# Changing a minibinder against ribosomal protein bS6

The target is bacterial small ribosomal subunit protein bS6: MNISEIREAISSQKTNQKRKYEIGFIVEPDETIVPKVVEKVEDIIKEHGGSVISESEMGRRKLAYPIKKNRKKYLEGIYKFVVFEGSHSTVENLDRLVKINDNIIRHVILKVSEQKNKRK

The starting binder has 71 residues: QPEWRRRAEAILRRLLELLARAGFTRVQQQLIASDAFTIPEDVGREISPEEAIRRLERAFRSILREFGIPQ

Computed backbone of the complex, before any changes:
């Protein structure tokens, strides 16, 4: 194995590193579409090299301030959270595809820090 | 930066701090407060700075009440 092959292997390893992330998203307040939206979010994760670890929710919440999207004002939304493992590519594609989903009012994706969970 | 922006940032920072102490993840904190984050963006187009602060304070109290968080 030559130096060029070693450099390529190191670079490839860095770009393929898997990390834990969380996505939270607000779905428009129609209970009949929520399962399809969640399934789509999870499918995007899986299709882009990730895997779902867990799901959670806060249910339907009234918004403290109206959110505008697609010429509509939303006064309520349905809050969903998915913890997943994936690469930077997983997150980049998820962010892009969720952003254009008409049924998702807002979303946030952040890396989960393992060090912040070490407390007595 | 303008005084109202510093006040708005202080309100939002305090809200996130209280949500963190209550055990919410960073994503949960940001999503719970996400509508409040847009209030300052409406200043100068749809609302005055004074109205923005009133709405932020109202959102702050409403969210704390919803989750049973003491101020």
């Amino acid at each position: 194995m030559n130096i060029s092959e070693i450099r390529e292997a190191i670079s490839s390893q860095k770009t393929n590193q898997k990390r834990k992330y969380e996505i939270g998203f607000i779905v428009e307040p129609d209970e009949t579409i929520v399962p399809k939206v969640v399934e789509k979010v999870e499918d995007i994760i899986k299709e882009h090299g990730g895997s779902v670890i867990s799901e959670s929710e806060m249910g339907r919440r009234k918004l403290a301030y109206p959110i505008k999207k697609n010429r509509k004002k939303y006064l309520e939304g349905i809050y969903k959270f998915v913890v997943f493992e994936g690469s930077h590519s997983t997150v980049e594609n998820l962010d892009r595809l969720v952003k254009i989903n008409d049924n998702i009012i807002r979303h946030v994706i952040l890396k989960v820090s393992e060090q912040k969970n070490k407390r007595k | 930066q303008p005084e109202w922006r510093r006040r708005a940032e202080a309100i939002l920072r305090r809200l996130l701090e209280l949500l963190a102490r209550a055990g919410f993840t960073r994503v949960q904190q940001q999503l719970i407060a996400s509508d409040a984050f847009t209030i300052p963006e409406d200043v100068g187009r749809e609302i005055s700075p004074e109205e923005a602060i009133r709405r932020l304070e109202r959102a702050f109290r409403s969210i704390l009440r919803e989750f049973g968080i003491p101020q």

The site spans the target's β-strands, where Ile26, Met58, Tyr79, Phe81 and Val108 form a hydrophobic surface, and a neighbouring loop bearing Ala64 and Tyr65. The binder lays its second helix across both, with further contacts from its loops and third helix.

Every structure and binding outcome here is computed by a prediction model rather than measured. Each mutant is made from and compared with the running best, initially the starting binder. Changes are always to binder residues.

## Mutant 1

True or false: Ile32 to Lys with Ala59 to Leu strengthens predicted binding?

False; it gets far weaker, and no reliable complex emerges. Binder Ile32 lay against target Met58, while binder Ala59 grazed target Ala64. Charge on a hydrophobic surface, or crowding at the loop, may be responsible.

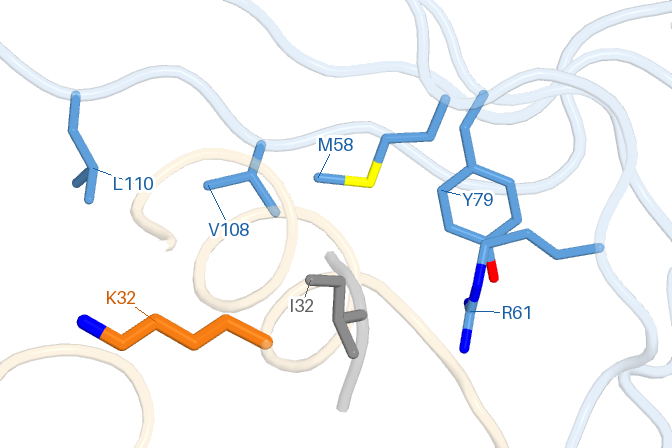
Ile32 to Lys, overlaid on the earlier pose, with the old side chain gray, the new orange, and target residues including Met58 blue. Throughout, dashed lines are the polar contacts of just the one model drawn; the description keeps to bonds found in a majority of the models.

## Mutant 2

With Asp42 to Gln and Ser48 to Thr, does the binder hold on more tightly?

Seemingly not; its predicted grip loosens. Binder Gln42 keeps the hydrogen bond to target Tyr65 but loses the packing, and binder Glu46 loses its salt bridge to target Lys68. Position 48 makes no lasting contact either way.

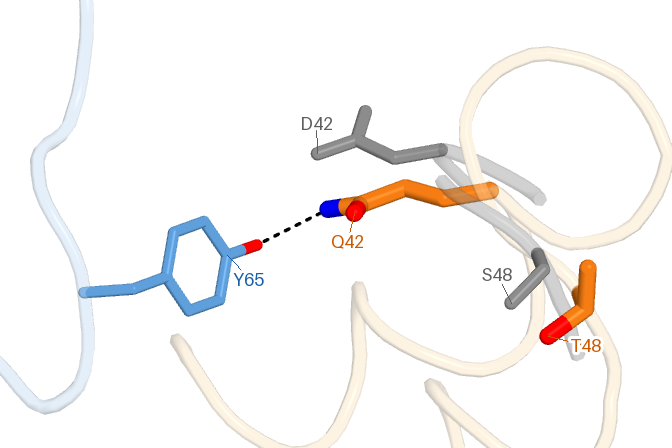
Asp42 to Gln and Ser48 to Thr, with target Tyr65.

## Mutant 3

Do Thr25 to Lys, Leu31 to Tyr and Ile47 to Phe worsen predicted binding?

Yes, greatly, leaving the binder's placement uncertain. Its Thr25 hydrogen-bonded to target Glu22, and its Leu31 nestled among target Gly24, Ile26, Tyr79 and Phe81. Tyrosine may be too large for that hollow.

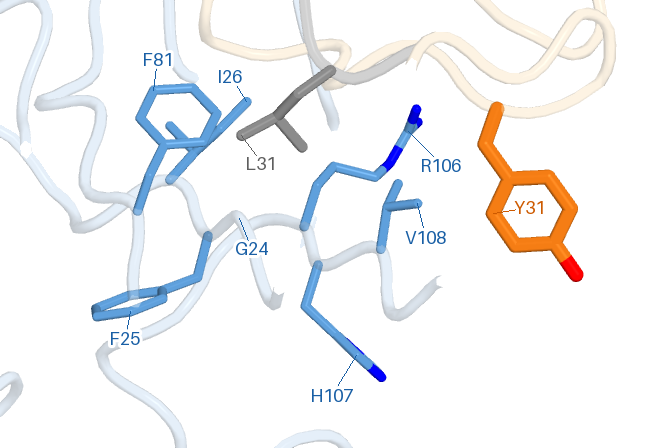
Leu31 to Tyr, overlaid on the earlier pose, with target Gly24, Ile26 and Phe81.

## Mutant 4

True or false: Val27 to Gly, Ile39 to Phe and Glu66 to Trp strengthen predicted binding?

False; it weakens sharply, with no dependable pose. Glycine removes the side chain that met target Phe81 and Val108, and may loosen the helix. Phenylalanine adds bulk where isoleucine met target Tyr65, and tryptophan cannot keep glutamate's salt bridge to target Arg61.

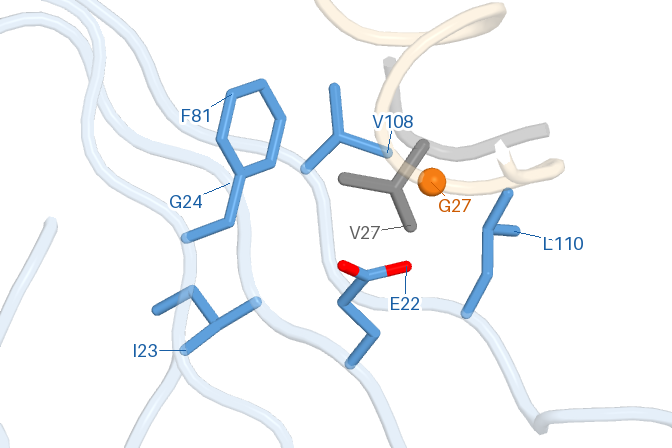
Val27 to Gly, with target Glu22, Phe81 and Val108.

## Mutant 5

Do Thr25 to Tyr and Gln28 to Trp give a tighter hold?

Seemingly not; the modelled grip is far looser and the docking unresolved. Threonine hydrogen-bonded to target Glu22, and glutamine rested on target Met58 and Phe81. Two large rings may not fit there.

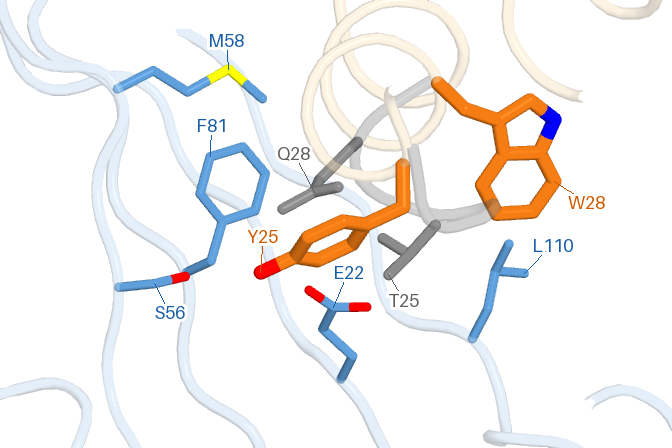
Thr25 to Tyr and Gln28 to Trp, overlaid on the earlier pose, with target Glu22, Met58 and Phe81.

## Mutant 6

Is the mutant with Val27 to Asn and Gln28 to Val worse than the running best?

Yes, it is predicted to bind far worse, with no convincing pose. Both original residues touched target Phe81. Asparagine brings a polar group to that surface, and neither replacement favors a helix, which may contribute.

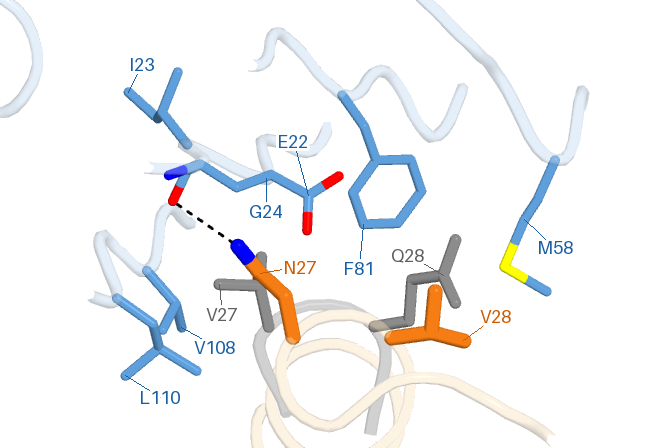
Val27 to Asn and Gln28 to Val, with target Met58, Phe81 and Val108.

## Mutant 7

True or false: Phe24 to Leu, Gln30 to Lys and Leu31 to Tyr improve predicted binding?

False; it falls steeply, and the binder finds no settled position. Its Phe24 met target Met58, and its Gln30 met target Val108. Tyrosine at position 31, shared with mutant 3, is again a suspect.

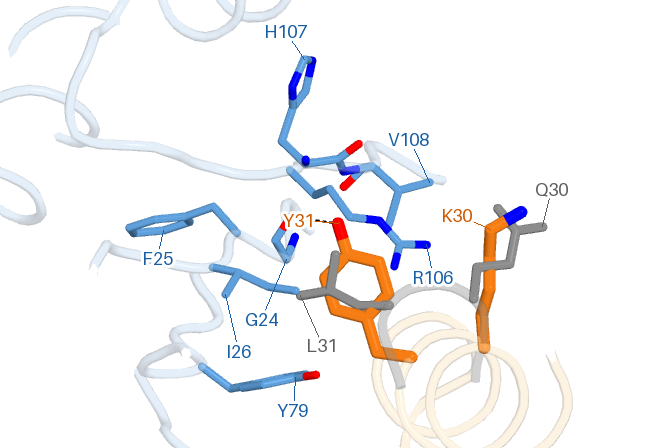
Leu31 to Tyr and Gln30 to Lys, with target Ile26, Tyr79 and Val108.

## Mutant 8

With Phe24 to Arg, Asp35 to Tyr and Ile63 to Phe, does the binder grip more firmly?

Seemingly not; its predicted hold is much weaker and its pose unreliable. Binder Asp35 hydrogen-bonded to the backbone of target Ala64 and Tyr65, a job suited to a small carboxylate. Arginine also replaces a hydrophobic partner of target Met58.

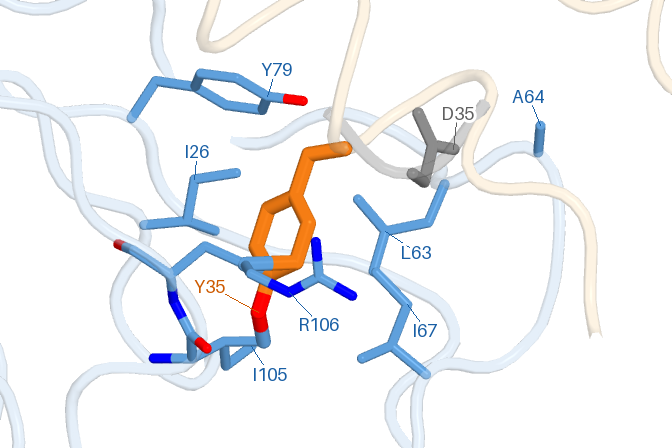
Asp35 to Tyr, with target Leu63, Ala64 and Ile67.

## Mutant 9

Do Leu31 to Ile and Asp42 to Trp make predicted binding worse?

Yes, far worse, although the binder still docks. Isoleucine gains target Val108 but loses target Gly24 and Phe25, suggesting that shape matters alongside hydrophobicity. Tryptophan loses the hydrogen bond to target Tyr65, so either change could be responsible.

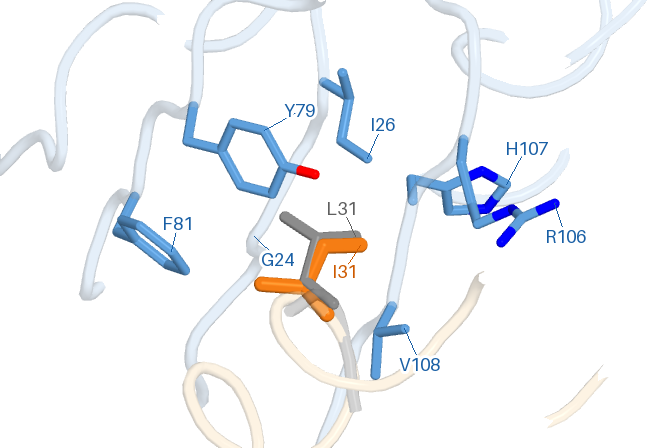
Leu31 to Ile, with target Gly24, Ile26 and Val108.

## Mutant 10

True or false: Arg26 to Val, Ser34 to Thr and Glu46 to Gln strengthen predicted binding?

False; it gets weaker. Valine scarcely reaches target Leu110, threonine trades a backbone hydrogen bond to target Arg106 for packing, and neutral glutamine loses the salt bridge to target Lys68. Contacts gained elsewhere apparently do not compensate.

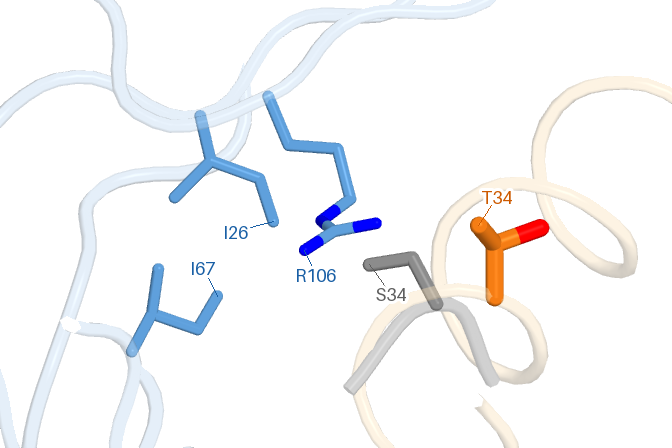
Ser34 to Thr, with target Ile26, Ile67 and Arg106.

## Mutant 11

Do Gln28 to Arg, Leu31 to Glu and Ala59 to Lys tighten the binder's hold?

Seemingly not; the predicted grip loosens greatly, with no trustworthy complex. All three put charges near nonpolar target groups. Burying glutamate in leucine's hollow is plausibly the costliest, since a carboxylate must shed its water to enter.

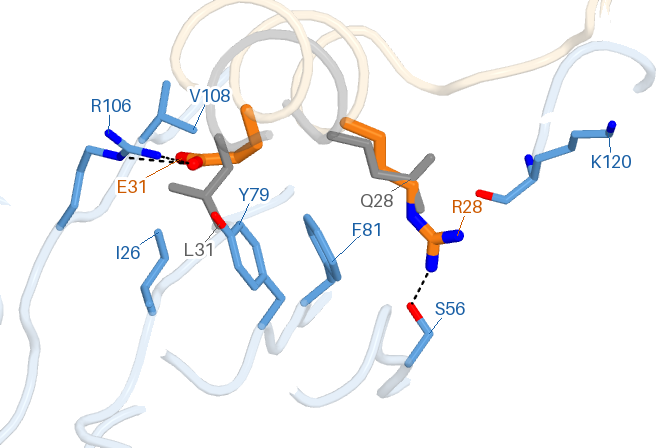
Leu31 to Glu and Gln28 to Arg, with target Ile26, Tyr79 and Phe81.

## Mutant 12

Is the mutant with Val27 to Ala, Gln28 to Glu and Asp42 to Gln worse than the running best?

No, it is predicted to bind better, and all three changes are carried forward. Binder Glu28 still rests on target Met58 and Phe81 and adds a salt bridge to target Arg119, despite the like charge of target Glu22 nearby. Of valine's partners, alanine keeps only target Glu22. Binder Gln42 touches target Tyr65 without a hydrogen bond. The salt bridge may help, but no change is tested alone.

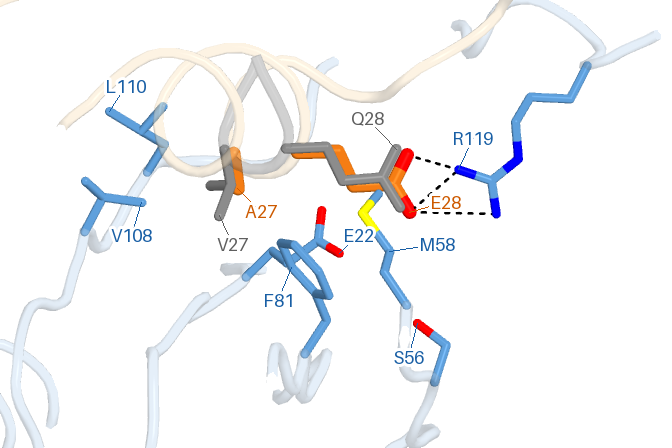
Gln28 to Glu and Val27 to Ala, with target Glu22, Met58, Phe81 and Arg119.

## Mutant 13

True or false: Arg26 to Glu, Glu28 to Gln and Arg45 to Lys strengthen predicted binding?

False; it is essentially unchanged, and the running best stays. Positions 26 and 45 make little or no contact. The salt bridge to target Arg119 disappears, while binder Asp35 gains one to target Arg106. The Arg119 bridge therefore seems replaceable, and may not explain mutant 12.

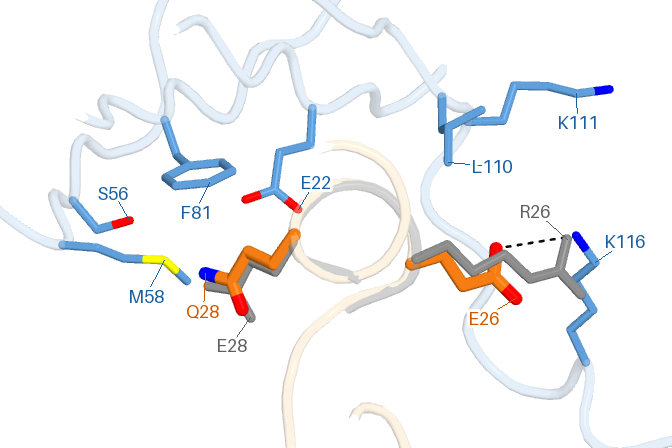
Glu28 to Gln and Arg26 to Glu, with target Met58, Phe81 and Leu110.

## Mutant 14

With Ala20 to His, Phe24 to Asp and Leu31 to Glu, does the binder hold on more tightly?

Seemingly not; its computed grip is far weaker and its placement doubtful. Binder Ala20 had no stable contact, but binder Phe24 leaned on target Met58 and Arg119. Making both it and binder Leu31 acidic probably sacrifices hydrophobic packing.

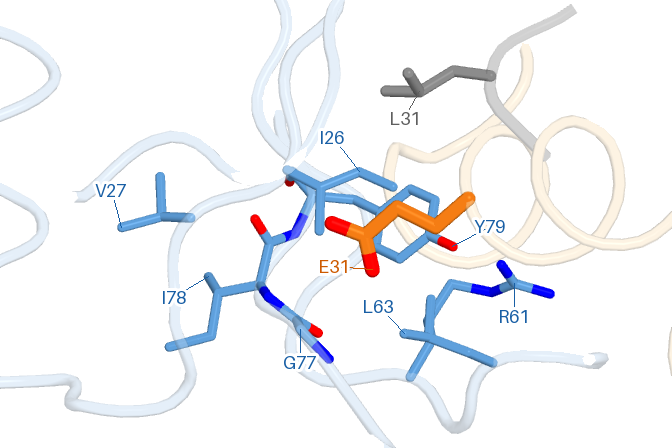
Leu31 to Glu, overlaid on the earlier pose, with target Ile26, Leu63 and Tyr79.

## Mutant 15

Do Ala36 to Leu and Arg45 to Lys worsen predicted binding?

No, it improves, and both changes join the running best. Leucine sits against target Ala64, which alanine only grazed, although binder Asp35 loses its hydrogen bond to the backbone of target Tyr65. Position 45 has no lasting contact before or after, so the added nonpolar packing is the likelier explanation, though it is not isolated.

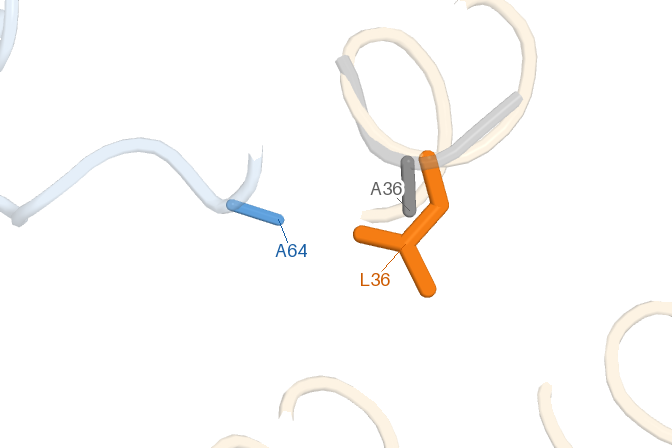
Ala36 to Leu, with target Ala64.

## Mutant 16

True or false: Leu31 to Glu with Ile47 to Phe strengthens predicted binding?

False; it gets far weaker. Glutamate occupies the hollow and hydrogen-bonds to the backbone of target Val108, while phenylalanine settles against target Tyr65. These gains probably cannot pay for burying a charge. Binder Glu46 also loses its salt bridge to target Lys68.

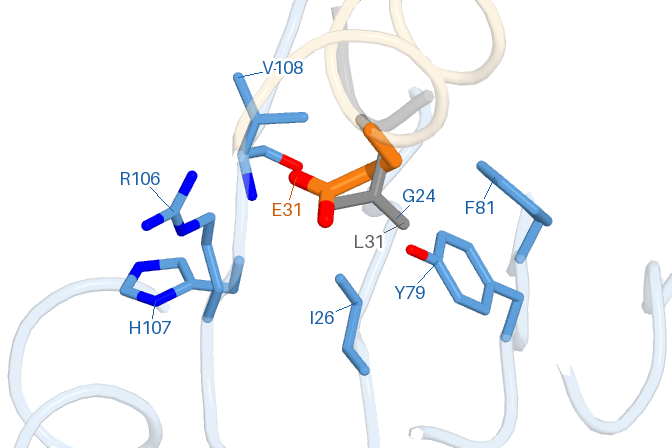
Leu31 to Glu, with target Ile26, Phe81 and Val108.

## Mutant 17

Do Ile39 to Val and Arg55 to Glu give a firmer hold?

Seemingly not; the predicted grip loosens. Valine still meets target Tyr65, but glutamate only brushes the ring that arginine lay against. Binder Leu36 also loses its packing with target Ala64, suggesting that the shorter side chains support this loop less well.

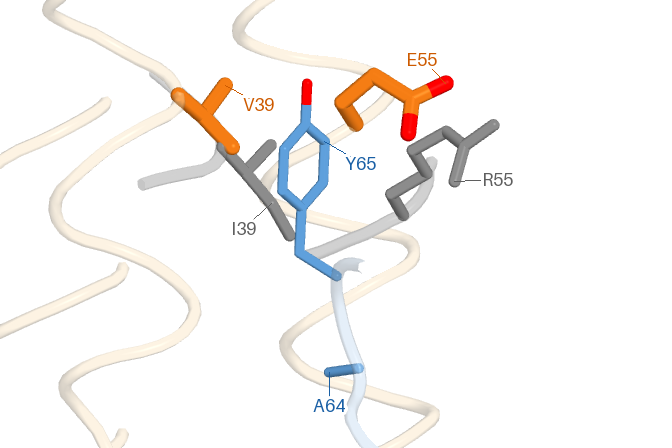
Ile39 to Val and Arg55 to Glu, with target Ala64 and Tyr65.

## Mutant 18

Is the mutant with Arg26 to Glu, Leu36 to Gly and Arg55 to Met worse than the running best?

Yes, it is predicted to bind worse. Glutamate gains a salt bridge to target Lys116, and methionine maintains contact with target Tyr65. Glycine, however, gives up target Ala64 and may destabilize the helix, consistent with leucine helping in mutant 15.

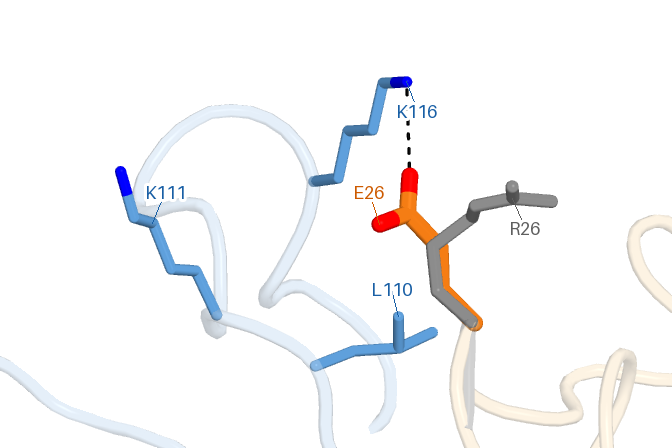
Arg26 to Glu, with target Leu110, Lys111 and Lys116.

## Mutant 19

True or false: Leu31 to Asn with Arg55 to His improves predicted binding?

False; it drops greatly, leaving no credible pose. Polar asparagine probably suits the hydrophobic hollow poorly, and histidine may lack arginine's reach to target Tyr65.

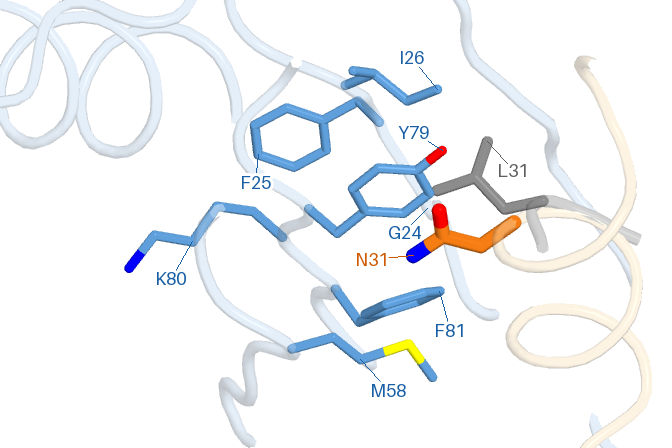
Leu31 to Asn, overlaid on the earlier pose, with target Gly24, Ile26 and Phe81.

## What bS6 wants from a binder

The best design overall is mutant 15: QPEWRRRAEAILRRLLELLARAGFTRAEQQLIASDLFTIPEQVGKEISPEEAIRRLERAFRSILREFGIPQ

It carries Val27 to Ala, Gln28 to Glu, Ala36 to Leu, Asp42 to Gln and Arg45 to Lys, and is predicted to bind better than the start.

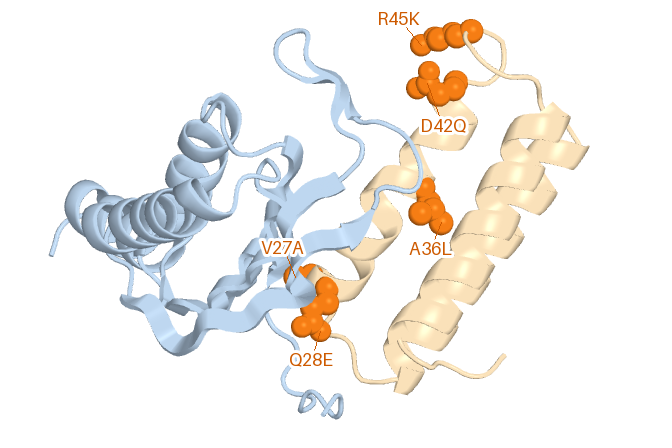
The final complex, with the target pale blue, the binder pale orange and the changed side chains as orange spheres.

The predictions most consistently favor leucine at binder position 31, among target Gly24, Ile26, Tyr79 and Phe81. Every mutant with tyrosine, isoleucine, glutamate or asparagine there fares far worse, though each carries other changes. Nearby, they favor hydrophobic binder Phe24 and Ile32 against target Met58, and binder Thr25 hydrogen-bonded to target Glu22. Binder position 27 accepts alanine or valine, and position 28 glutamate or glutamine.

At the target's loop, the favored binder offers Asp35 to the backbone, Leu36 to target Ala64, and its Ile39 and Arg55 to target Tyr65. Its Glu46 and Glu66 pair with target Lys68 and Arg61, respectively.

The predictions argue against charge in the hydrophobic hollow, glycine in the binding helix, and large rings in place of small interface residues. An extra hydrogen bond or salt bridge is no assurance of improvement when other contacts are lost.